# Nanobody design against a SnoaL-like protein

## The starting design

The starting design was a nanobody directed at a SnoaL-like domain-containing protein from Actinomycetes. All structures and outcomes here were computed rather than measured, and real binding may differ.

Target sequence: MTAATREVFERYHACWEARDPDRIAELHTADSVFHLHSGQAPVRGRAAVREAAAGMFALVPDLAFTFVSLRTGEDFWVVQWKLTGTSVSGAAVDVDLADFVVVENGAVKEKHSYVDGMAMQAALASPEAAGAETH

Starting nanobody: QVQLVESGGGLVQPRGSLRLSCAASGFTFSDYPMSWYRQAPGKEREMVSTIFPSGKVTNYSDSVKGRFTISRDNAKNTVYLHMNSLKPEDTAVYYCNANSDEPIPWGQGTQVTVSS

The two are predicted to dock like this:
């Protein structure tokens, strides 16, 4: 039955819409993996998930998700979004995003985000990489 | 039979308001996200707004955010779109559909025309 998985999805996405890294991290398991497959290494654990989410909101202040589709299984979902925004470096984000998320005991165990395009890499690069300090 | 019936469209002045309804039958409405789409002449159909099964989580395209409000009544198998501050650019045929595991045929839609 996929109803429980859909409930986790709704709670989890609401935390991203609220731009609340603490609540996002709370919905991950203690050993959770979050991996943005755009040339970045995965992060592990709630503290790292919190930091990654906070970093994304800091680098793309107007980050927005436009829903395309959701498919759910017993312990996973795949959701498609259009992801938009403008990074602090001025790079445009306008990409298709697919998240494959594994659920364990009502929490996010793994989140694998697949995006296309060099614009996402540029948007997530720190201003340091563009010649400015982040502090 | 599986059916989606849109209603509530019409001709309205700029900055006017309309309320669209979509009555669903033949599937378990309360299990699925419901979306409104629109299609203007010569353009692709685009997602306008989505409401998830609980009725508490919503999503809007940038073009309508702050002006449109989606809602659902699971007891009546109906999804609504409250459209405020309408602009000529909102002129389109509006459709609802479900994000279900199996495709649901599109309804006839309801025409919204913002004058001028």
């Amino acid at each position: 039955m996929t109803a429980a998985t859909r409930e986790v999805f709704e709670r989890y996405h609401a935390c991203w819409e609220a731009r609340d890294p603490d609540r996002i991290a709370e919905l991950h398991t203690a050993d959770s993996v979050f991996h943005l497959h755009s040339g970045q290494a995965p992060v592990r654990g709630r503290a790292a998930v919190r930091e990654a989410a906070a970093g994304m909101f800091a680098l793309v202040p107007d980050l927005a998700f436009t829903f395309v589709s959701l498919r759910t299984g017993e312990d996973f979902w795949v959701v498609q979004w259009k992801l938009t925004g403008t990074s602090v470096s001025g790079a445009a984000v306008d990409v298709d995003l697919a998240d494959f998320v594994v659920v364990e005991n009502g929490a996010v165990k793994e989140k694998h985000s697949y995006v296309d395009g060099m614009a996402m890499q540029a948007a997530l690069a720190s201003p340091e990489a563009a010649g400015a300090e982040t502090h | 039979q599986v059916q989606l019936v849109e209603s509530g469209g019409g001709l309205v002045q700029p900055r006017g308001s309309l309320r669209l309804s979509c009555a669903a039958s033949g599937f378990t409405f309360s299990d699925y996200p419901m979306s409104w789409y629109r299609q203007a002449p010569g353009k692709e159909r685009e997602m306008v707004s989505t409401i998830f099964p609980s009725g508490k989580v919503t999503n809007y395209s940038d073009s309508v955010k702050g002006r449109f409000t989606i809602s659902r009544d699971n007891a009546k198998n109906t999804v609504y779109l409250h459209m405020n501050s309408l602009k000529p650019e909102d002129t389109a045929v509006y459709y609802c559909n479900a994000n279900s595991d199996e495709p649901i045929p599109w309804g006839q839609g309801t025409q919204v025309t913002v004058s001028s």

Residues are numbered sequentially along each chain, without an antibody numbering scheme.

The binder sat across a helix and neighbouring strands of the target, with its Met47, Thr50, Phe52, Asn59 and Asn99 gathered around target Phe67. On the helix, binder Asp31 (CDR1) made a backbone hydrogen bond with Arg6, Ser54 (CDR2) bonded to Glu10, and Phe52 (CDR2) rested against Phe9 and Glu10. On the strands, binder Asn59 (CDR2) and Asn99 (CDR3) bonded to the target's backbone, while Asp101 (CDR3) formed a salt bridge with Arg71.

Each trial changed the binder and was compared with the template, meaning the best design so far.

## Trial 1: Asn59Thr

With Asn59Thr applied to the binder, predicted binding went down sharply. Asn59 had hydrogen-bonded to target Glu17 and the backbone of Phe65 and Phe67, while lying against Thr66 and Phe67. Threonine kept only the Phe67 bond. In this setting, the shorter side chain apparently could not bridge helix and strand as the amide had.

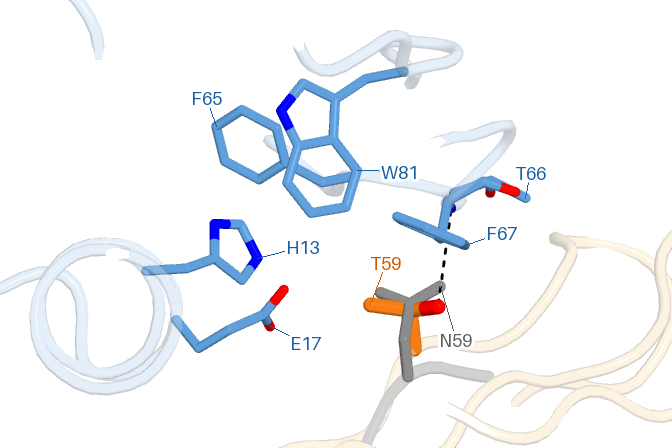
Asn59Thr near target Glu17, Phe65 and Phe67, with the old side chain gray, the new one orange and target residues blue. The close-ups each come from a single predicted structure, whose polar contacts are dashed; a bond that most other predictions lack is treated as absent in the text.

## Trial 2: Ser35Gln, Phe52Glu, Asn99Lys

When the binder took on Ser35Gln, Phe52Glu and Asn99Lys, its predicted engagement was severely impaired. No reliable placement emerged. Ser35, in CDR1, had only grazed target Phe67, but Phe52 and Asn99 had both leaned on it. Replacing an aromatic ring with a carboxylate beside target Glu10 was a plausible problem, although the three effects could not be separated.

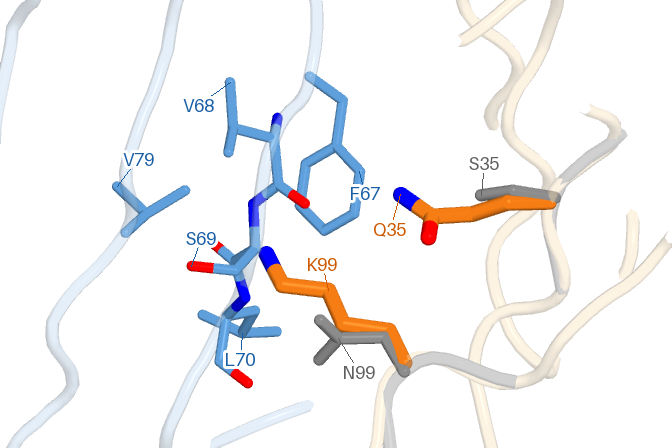
Asn99Lys and Ser35Gln laid onto the earlier pose, near target Phe67, Ser69 and Leu70.

## Trial 3: Pro33Ile

Due to Pro33Ile, the modelled interaction was undermined. Pro33, in CDR1, had no consistent partner, whereas isoleucine reached target Phe67 and Leu70. These hydrophobic contacts looked suitable and did not explain the decline.

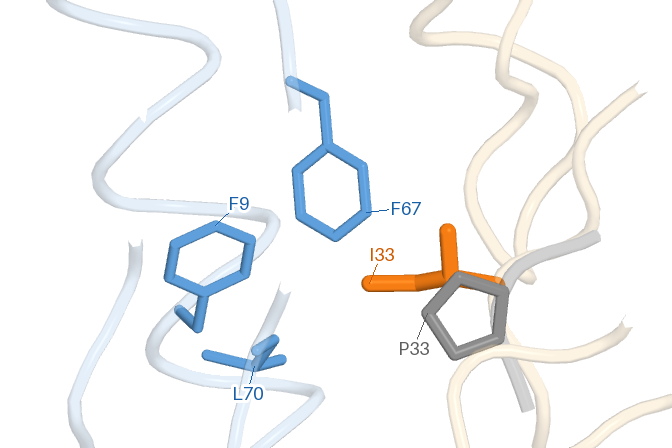
Pro33Ile beside target Phe9, Phe67 and Leu70.

## Trial 4: Pro53His, Asn59Trp, Asn99Val

After Pro53His, Asn59Trp and Asn99Val were applied, expected binding fell steeply. The binder had no dependable pose. Pro53, in CDR2, had only brushed target Arg6 and Glu10, but both asparagines had bonded to the target's backbone. Losing both amides while adding bulky rings may have disrupted the fit.

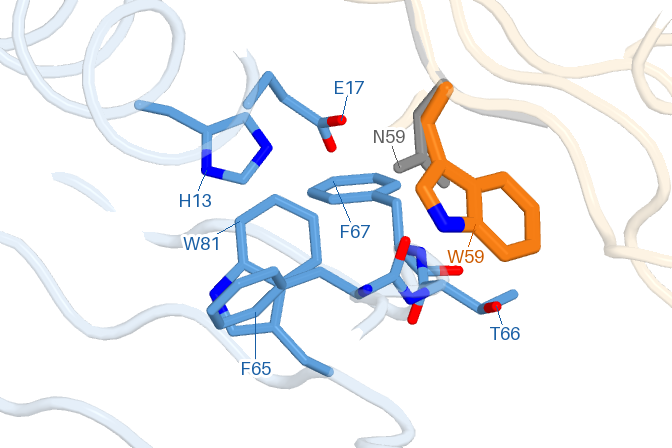
Asn59Trp laid onto the earlier pose, near target Glu17, Phe65, Phe67 and Trp81.

## Trial 5: Asp31Glu, Asn59Thr

Once the binder carried Asp31Glu and Asn59Thr, its computed engagement was impaired. Glu31 preserved the backbone bond with target Arg6. Thr59 again lacked the bonds to target Glu17 and Phe65, but kept the one to Phe67 and lay against Phe67 and Trp81.

Binder Val57 gained contact with target Ala14 and binder Tyr60 a backbone bond with Thr66, while binder Asn99 left Ser69. The gains may have softened the loss relative to trial 1, but the starting design remained the template.

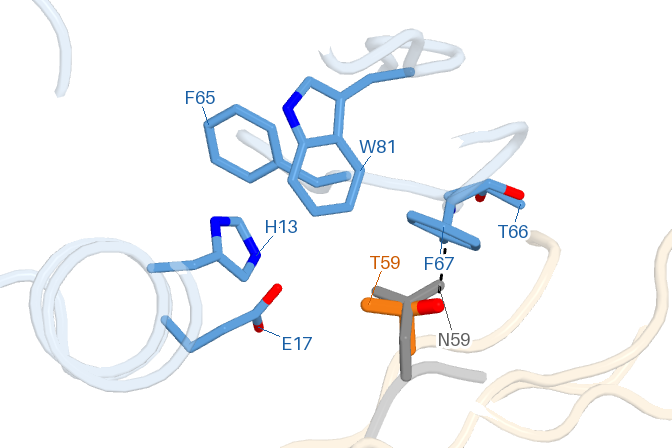
Asn59Thr among target Glu17, Thr66, Phe67 and Trp81.

## Trial 6: Ser35Arg, Pro53Tyr, Ser54Val

Owing to Ser35Arg, Pro53Tyr and Ser54Val, the predicted interaction was badly undermined. The pose became uncertain. Small residues that had skimmed target Phe67, Arg6 and Glu10 gave way to much larger ones, and valine lacked the hydroxyl that Ser54 had offered Glu10. Crowding was a possible cause.

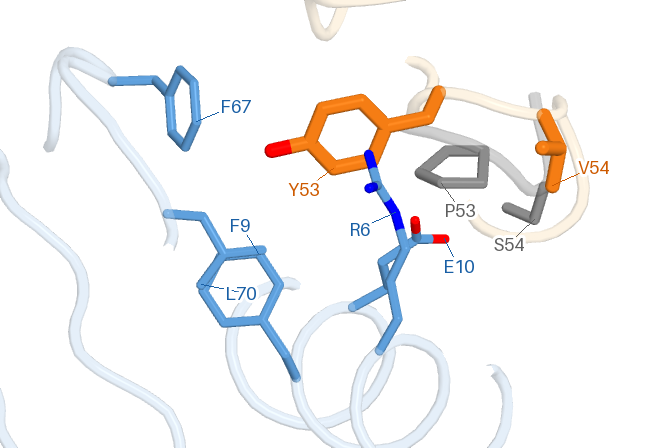
Pro53Tyr and Ser54Val near target Arg6, Phe9 and Glu10.

## Trial 7: Pro33Ile, Pro53Ala, Glu102Tyr

With Pro33Ile, Pro53Ala and Glu102Tyr applied, predicted binding went up. Ile33 met target Phe67. Ala53 settled against target Arg6 and formed a backbone hydrogen bond with Glu10, plausibly because alanine has the backbone NH that proline lacks. Position 102, in CDR3, had no stable contact before or after.

Binder Phe52 gained target His13, and binder Val57 shifted from Glu10 to Glu17. Binder Met47 and Asn99 lost Phe67 and Ser69, respectively. Since Pro33Ile alone had scored poorly, the benefit seemed to need at least one accompanying change. All three entered the template.

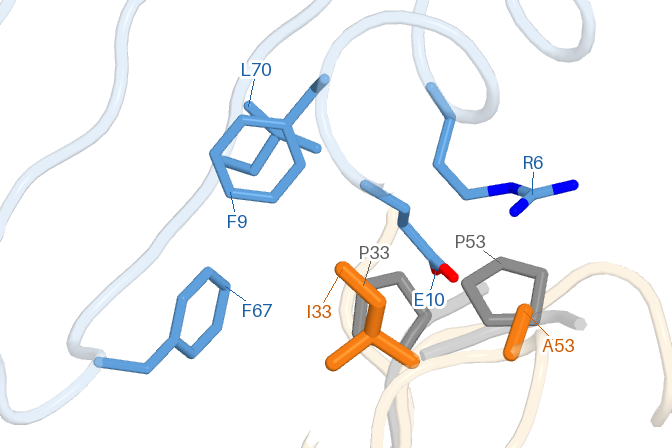
Pro33Ile and Pro53Ala beside target Arg6, Glu10 and Phe67.

## Trial 8: Phe52Asn, Ser100Arg, Asp101Glu

When the binder took on Phe52Asn, Ser100Arg and Asp101Glu, its expected engagement was greatly impaired. No trustworthy pose remained. Phe52 had nestled among target Phe9, Glu10, His13, Phe67 and Trp81, a largely aromatic patch that a small amide would fill poorly. The CDR3 changes could also have disturbed the bonds from Ser100 and Asp101 to target Arg71 and Thr72.

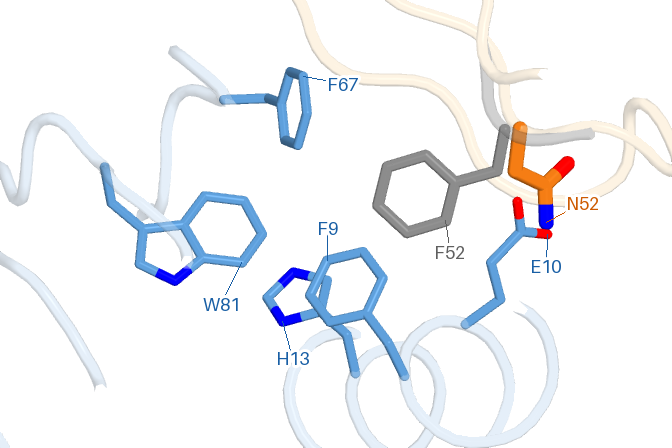
Phe52Asn laid onto the earlier pose, among target Phe9, His13, Phe67 and Trp81.

## Trial 9: Phe52Arg, Ser100Asp

Due to Phe52Arg and Ser100Asp, the modelled interaction was strongly undermined. Each new charge might have complemented a target neighbour, Glu10 or Arg71, yet the binder could not be placed reliably. Such pairing apparently could not replace the Phe52 ring, although disruption of Ser100's backbone bond with Arg71 was also possible.

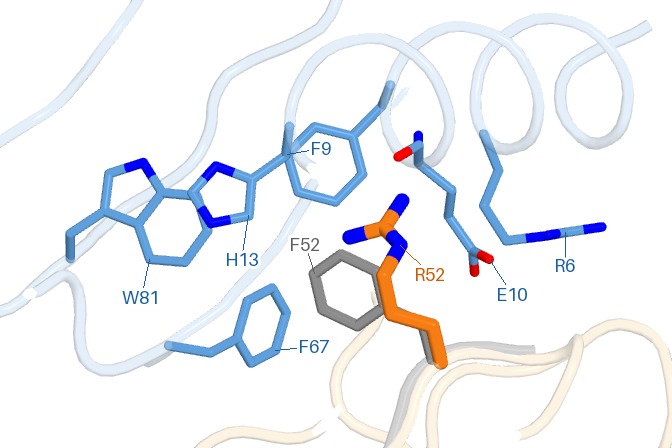
Phe52Arg laid onto the earlier pose, near target Phe9, Glu10, His13 and Phe67.

## Trial 10: Asn59Thr

With Asn59Thr applied to the current template, predicted binding rose. Threonine gave up the bond to the backbone of target Phe65, kept the one to Phe67, and fitted against Phe65, Thr66 and Phe67. Binder Tyr60 gained a backbone bond with target Thr66, while binder Val57 lost Glu17.

Unlike in trial 1, the outgoing asparagine had no bond to Glu17, so there was probably less to lose and more to gain from close packing. The same change could thus have opposite effects in different templates. Thr59 was carried forward.

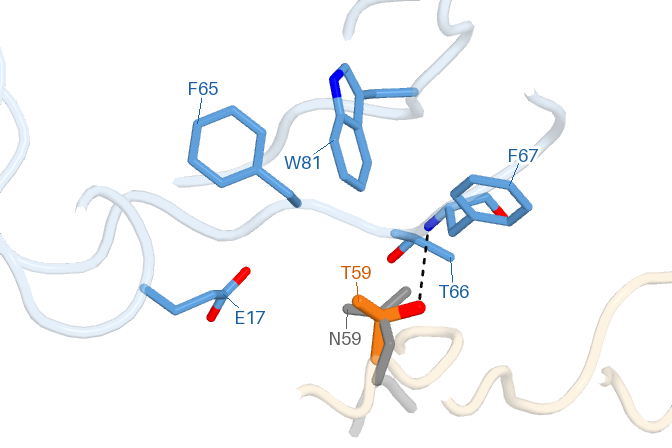
Asn59Thr beside target Phe65, Thr66 and Phe67.

## Trial 11: Phe52Gln

Once the binder carried Phe52Gln, its computed engagement was severely impaired. The ring had contacted target Phe9, Glu10, His13 and Phe67, and with glutamine no credible pose was found. This single change isolated position 52, suggesting that a flexible polar side chain could not replace a flat hydrophobic one there.

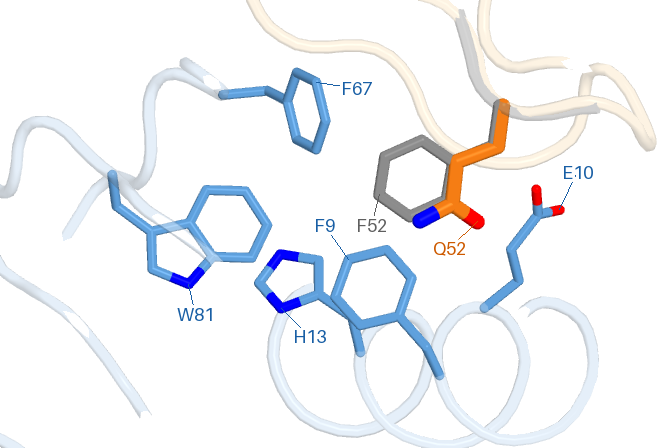
Phe52Gln laid onto the earlier pose, among target Phe9, Glu10, His13 and Phe67.

## Trial 12: Ser54Leu, Asn99Val

Because of Ser54Leu and Asn99Val, the predicted interaction was heavily undermined. Leu54 retained the backbone bond with target Glu10 but lost the side-chain bond. Val99 still touched target Phe67 but neither contacted nor bonded to Leu70. Binder Ile33 and Ala53 also lost their packing against Phe67 and Arg6, respectively. Removing two polar side chains seemed to loosen the wider interface, with neither change's share known.

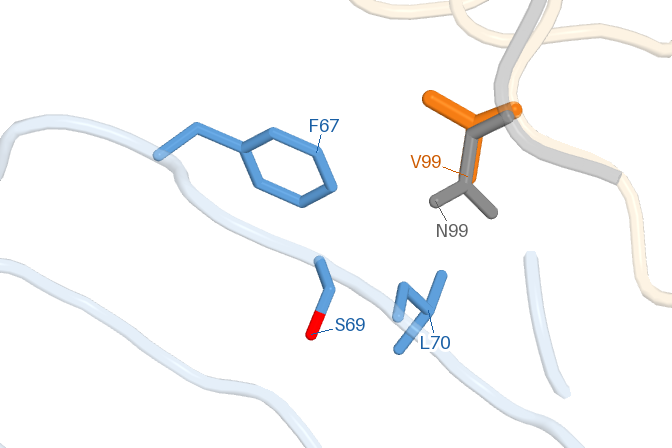
Asn99Val near target Phe67, Ser69 and Leu70.

## Trial 13: Asn99Asp, Asp101Glu

After Asn99Asp and Asp101Glu were applied, expected binding stayed about flat. Aspartate, similar in shape to asparagine, preserved the contacts with target Phe67 and Leu70, including the hydrogen bond. It added contact with Ser69 and a salt bridge with Arg71. Position 101 remained marginal.

Binder Ile33 also reached target Leu70, and binder Asp62 bonded to Thr84. The extra contacts brought no clear benefit, and the template was unchanged.

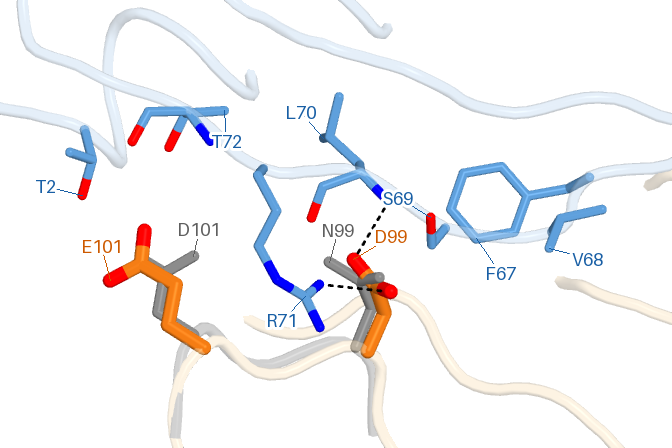
Asn99Asp and Asp101Glu near target Phe67, Leu70 and Arg71.

## Trial 14: Ile33Trp, Thr50Phe, Asp101Leu

When the binder took on Ile33Trp, Thr50Phe and Asp101Leu, its modelled engagement was greatly impaired. It adopted a different pose. Ile33 and Thr50 (CDR2) had both touched target Phe67, but Trp33 lay against His13 and Trp81, and Phe50 against Glu17. Leu101 met target Val68 and Lys82. The space around Phe67 may have been too tight for two large rings.

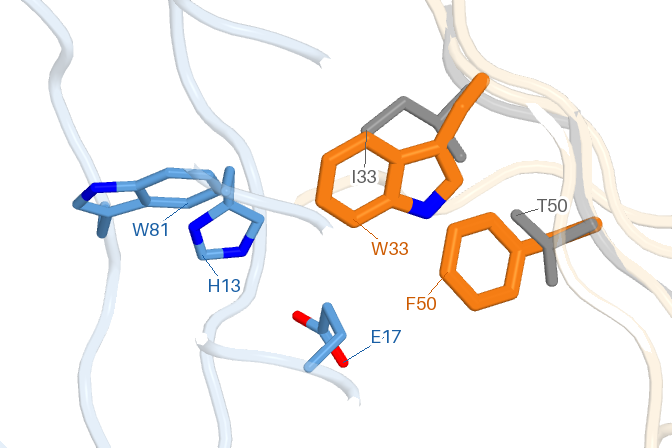
Ile33Trp and Thr50Phe near target His13, Glu17 and Trp81, with the old binder laid onto the new pose.

## Trial 15: Ala53Asn, Thr58Lys, Thr59Asn

Due to Ala53Asn, Thr58Lys and Thr59Asn, the predicted interaction was sharply undermined. Asn53 kept the backbone bond with target Glu10 but lost Arg6. Position 58, in CDR2, had no lasting partner either way. Asn59 regained the bond to target Phe65 but gave up threonine's packing along the strand.

Binder Tyr60 lost its bond with target Thr66, and binder Met47 left Val68. New contacts from binder Tyr32 and Asp101 to Arg6, and from Phe52 to Trp81, did not compensate. Partly undoing the changes of trials 7 and 10 probably contributed.

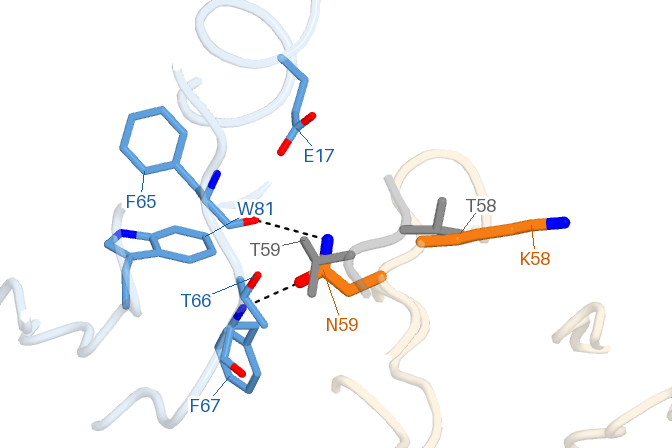
Thr59Asn and Thr58Lys near target Phe65, Thr66 and Phe67.

## Trial 16: Asp31Glu

With Asp31Glu applied, computed binding stayed essentially level. Both residues made the same backbone hydrogen bond with target Arg6, so side-chain length seemed to matter little. The template kept Asp31.

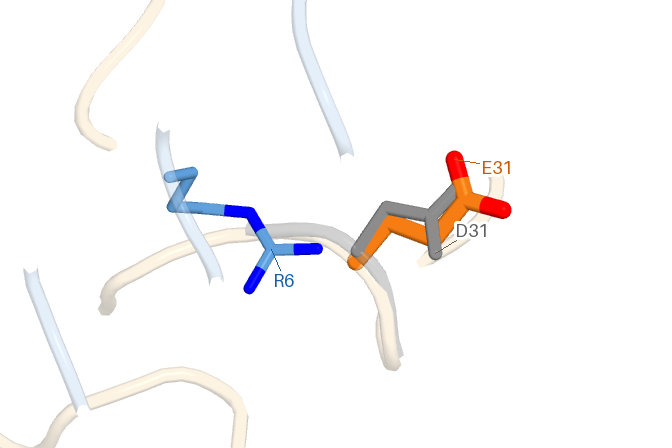
Asp31Glu beside target Arg6.

## Trial 17: Ala53Ile, Asn99Thr, Ser100Pro

Once the binder carried Ala53Ile, Asn99Thr and Ser100Pro, its expected engagement was severely impaired. Its position could not be established. Isoleucine may have crowded target Arg6, threonine may have missed the bond to Leu70, and proline may have distorted the backbone that had bonded to Arg71. None could be blamed individually.

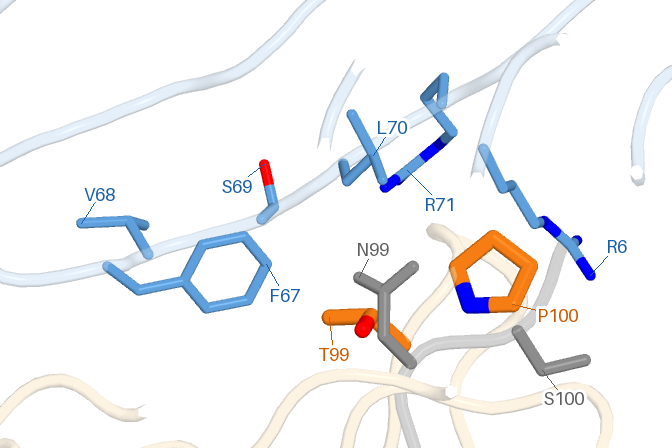
Asn99Thr and Ser100Pro near target Phe67, Leu70 and Arg71.

## Trial 18: Ser54Glu, Asp101Asn

Owing to Ser54Glu and Asp101Asn, the predicted interaction was reinforced. Asp101 had only skimmed target Leu70, Arg71 and Thr72, whereas Asn101 rested against Arg71 and bonded to the backbone of Thr72. An amide can donate a hydrogen bond to a carbonyl, which a carboxylate cannot. Binder Phe52 also gained target Trp81.

Glu54 kept the backbone bond with target Glu10 but traded serine's side-chain bond for a nearby like charge, which offered no obvious explanation for the gain. Neither change was tested alone, and both were kept.

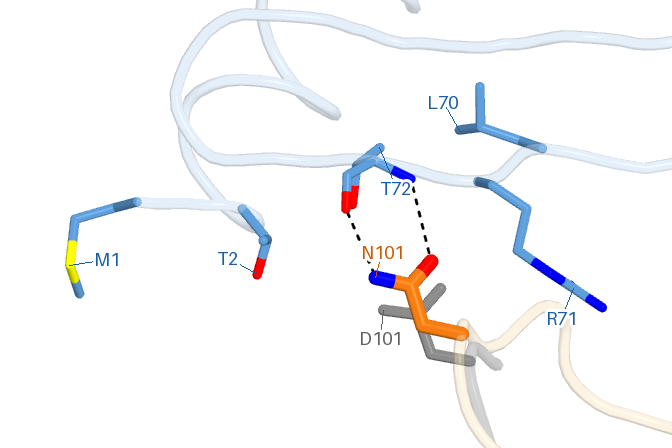
Asp101Asn near target Leu70, Arg71 and Thr72.

## The final design

The design from trial 18 was the best overall, predicted to bind far better than the start and with a confidently modelled interface. It carried Pro33Ile, Pro53Ala, Ser54Glu, Asn59Thr, Asp101Asn and Glu102Tyr.

Final nanobody: QVQLVESGGGLVQPRGSLRLSCAASGFTFSDYIMSWYRQAPGKEREMVSTIFAEGKVTTYSDSVKGRFTISRDNAKNTVYLHMNSLKPEDTAVYYCNANSNYPIPWGQGTQVTVSS

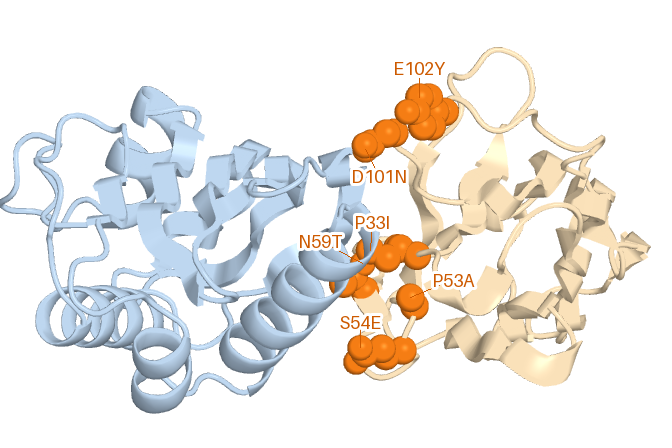
The final complex, with the target pale blue, the binder pale orange and side chains that differ from the start as orange spheres.

## What this target wants from a binder

The predictions favored a hydrophobic centre around target Phe67. Binder Phe52 was the clearest requirement, reaching across Phe9, Glu10, His13, Phe67 and Trp81. Binder Ile33, Met47 and Thr50 surrounded Phe67 with non-aromatic side chains, although Ile33 was favored only in combination.

Along the target's strands, the predictions favored compact residues able to bond to the backbone. These were threonine at binder position 59, once the bond to Glu17 was gone, asparagine or aspartate at 99 for Leu70, and asparagine at 101 for Thr72. Binder Tyr60 and Ser100 added backbone bonds with Thr66 and Arg71. On the helix, backbone bonds from binder positions 31, 53 and 54 held Arg6 and Glu10, with either acidic residue acceptable at 31 and a small alanine apparently suited to 53.

The predictions argued most firmly against polar or charged replacements for Phe52. On evidence from combined changes only, they also disfavored bulky residues at binder positions 33, 35, 50 and 53, valine, threonine or lysine at 99, and the replacements tried for Ser100. Extra contacts and salt bridges did not by themselves improve predicted binding, and a change's value could depend on the template that received it.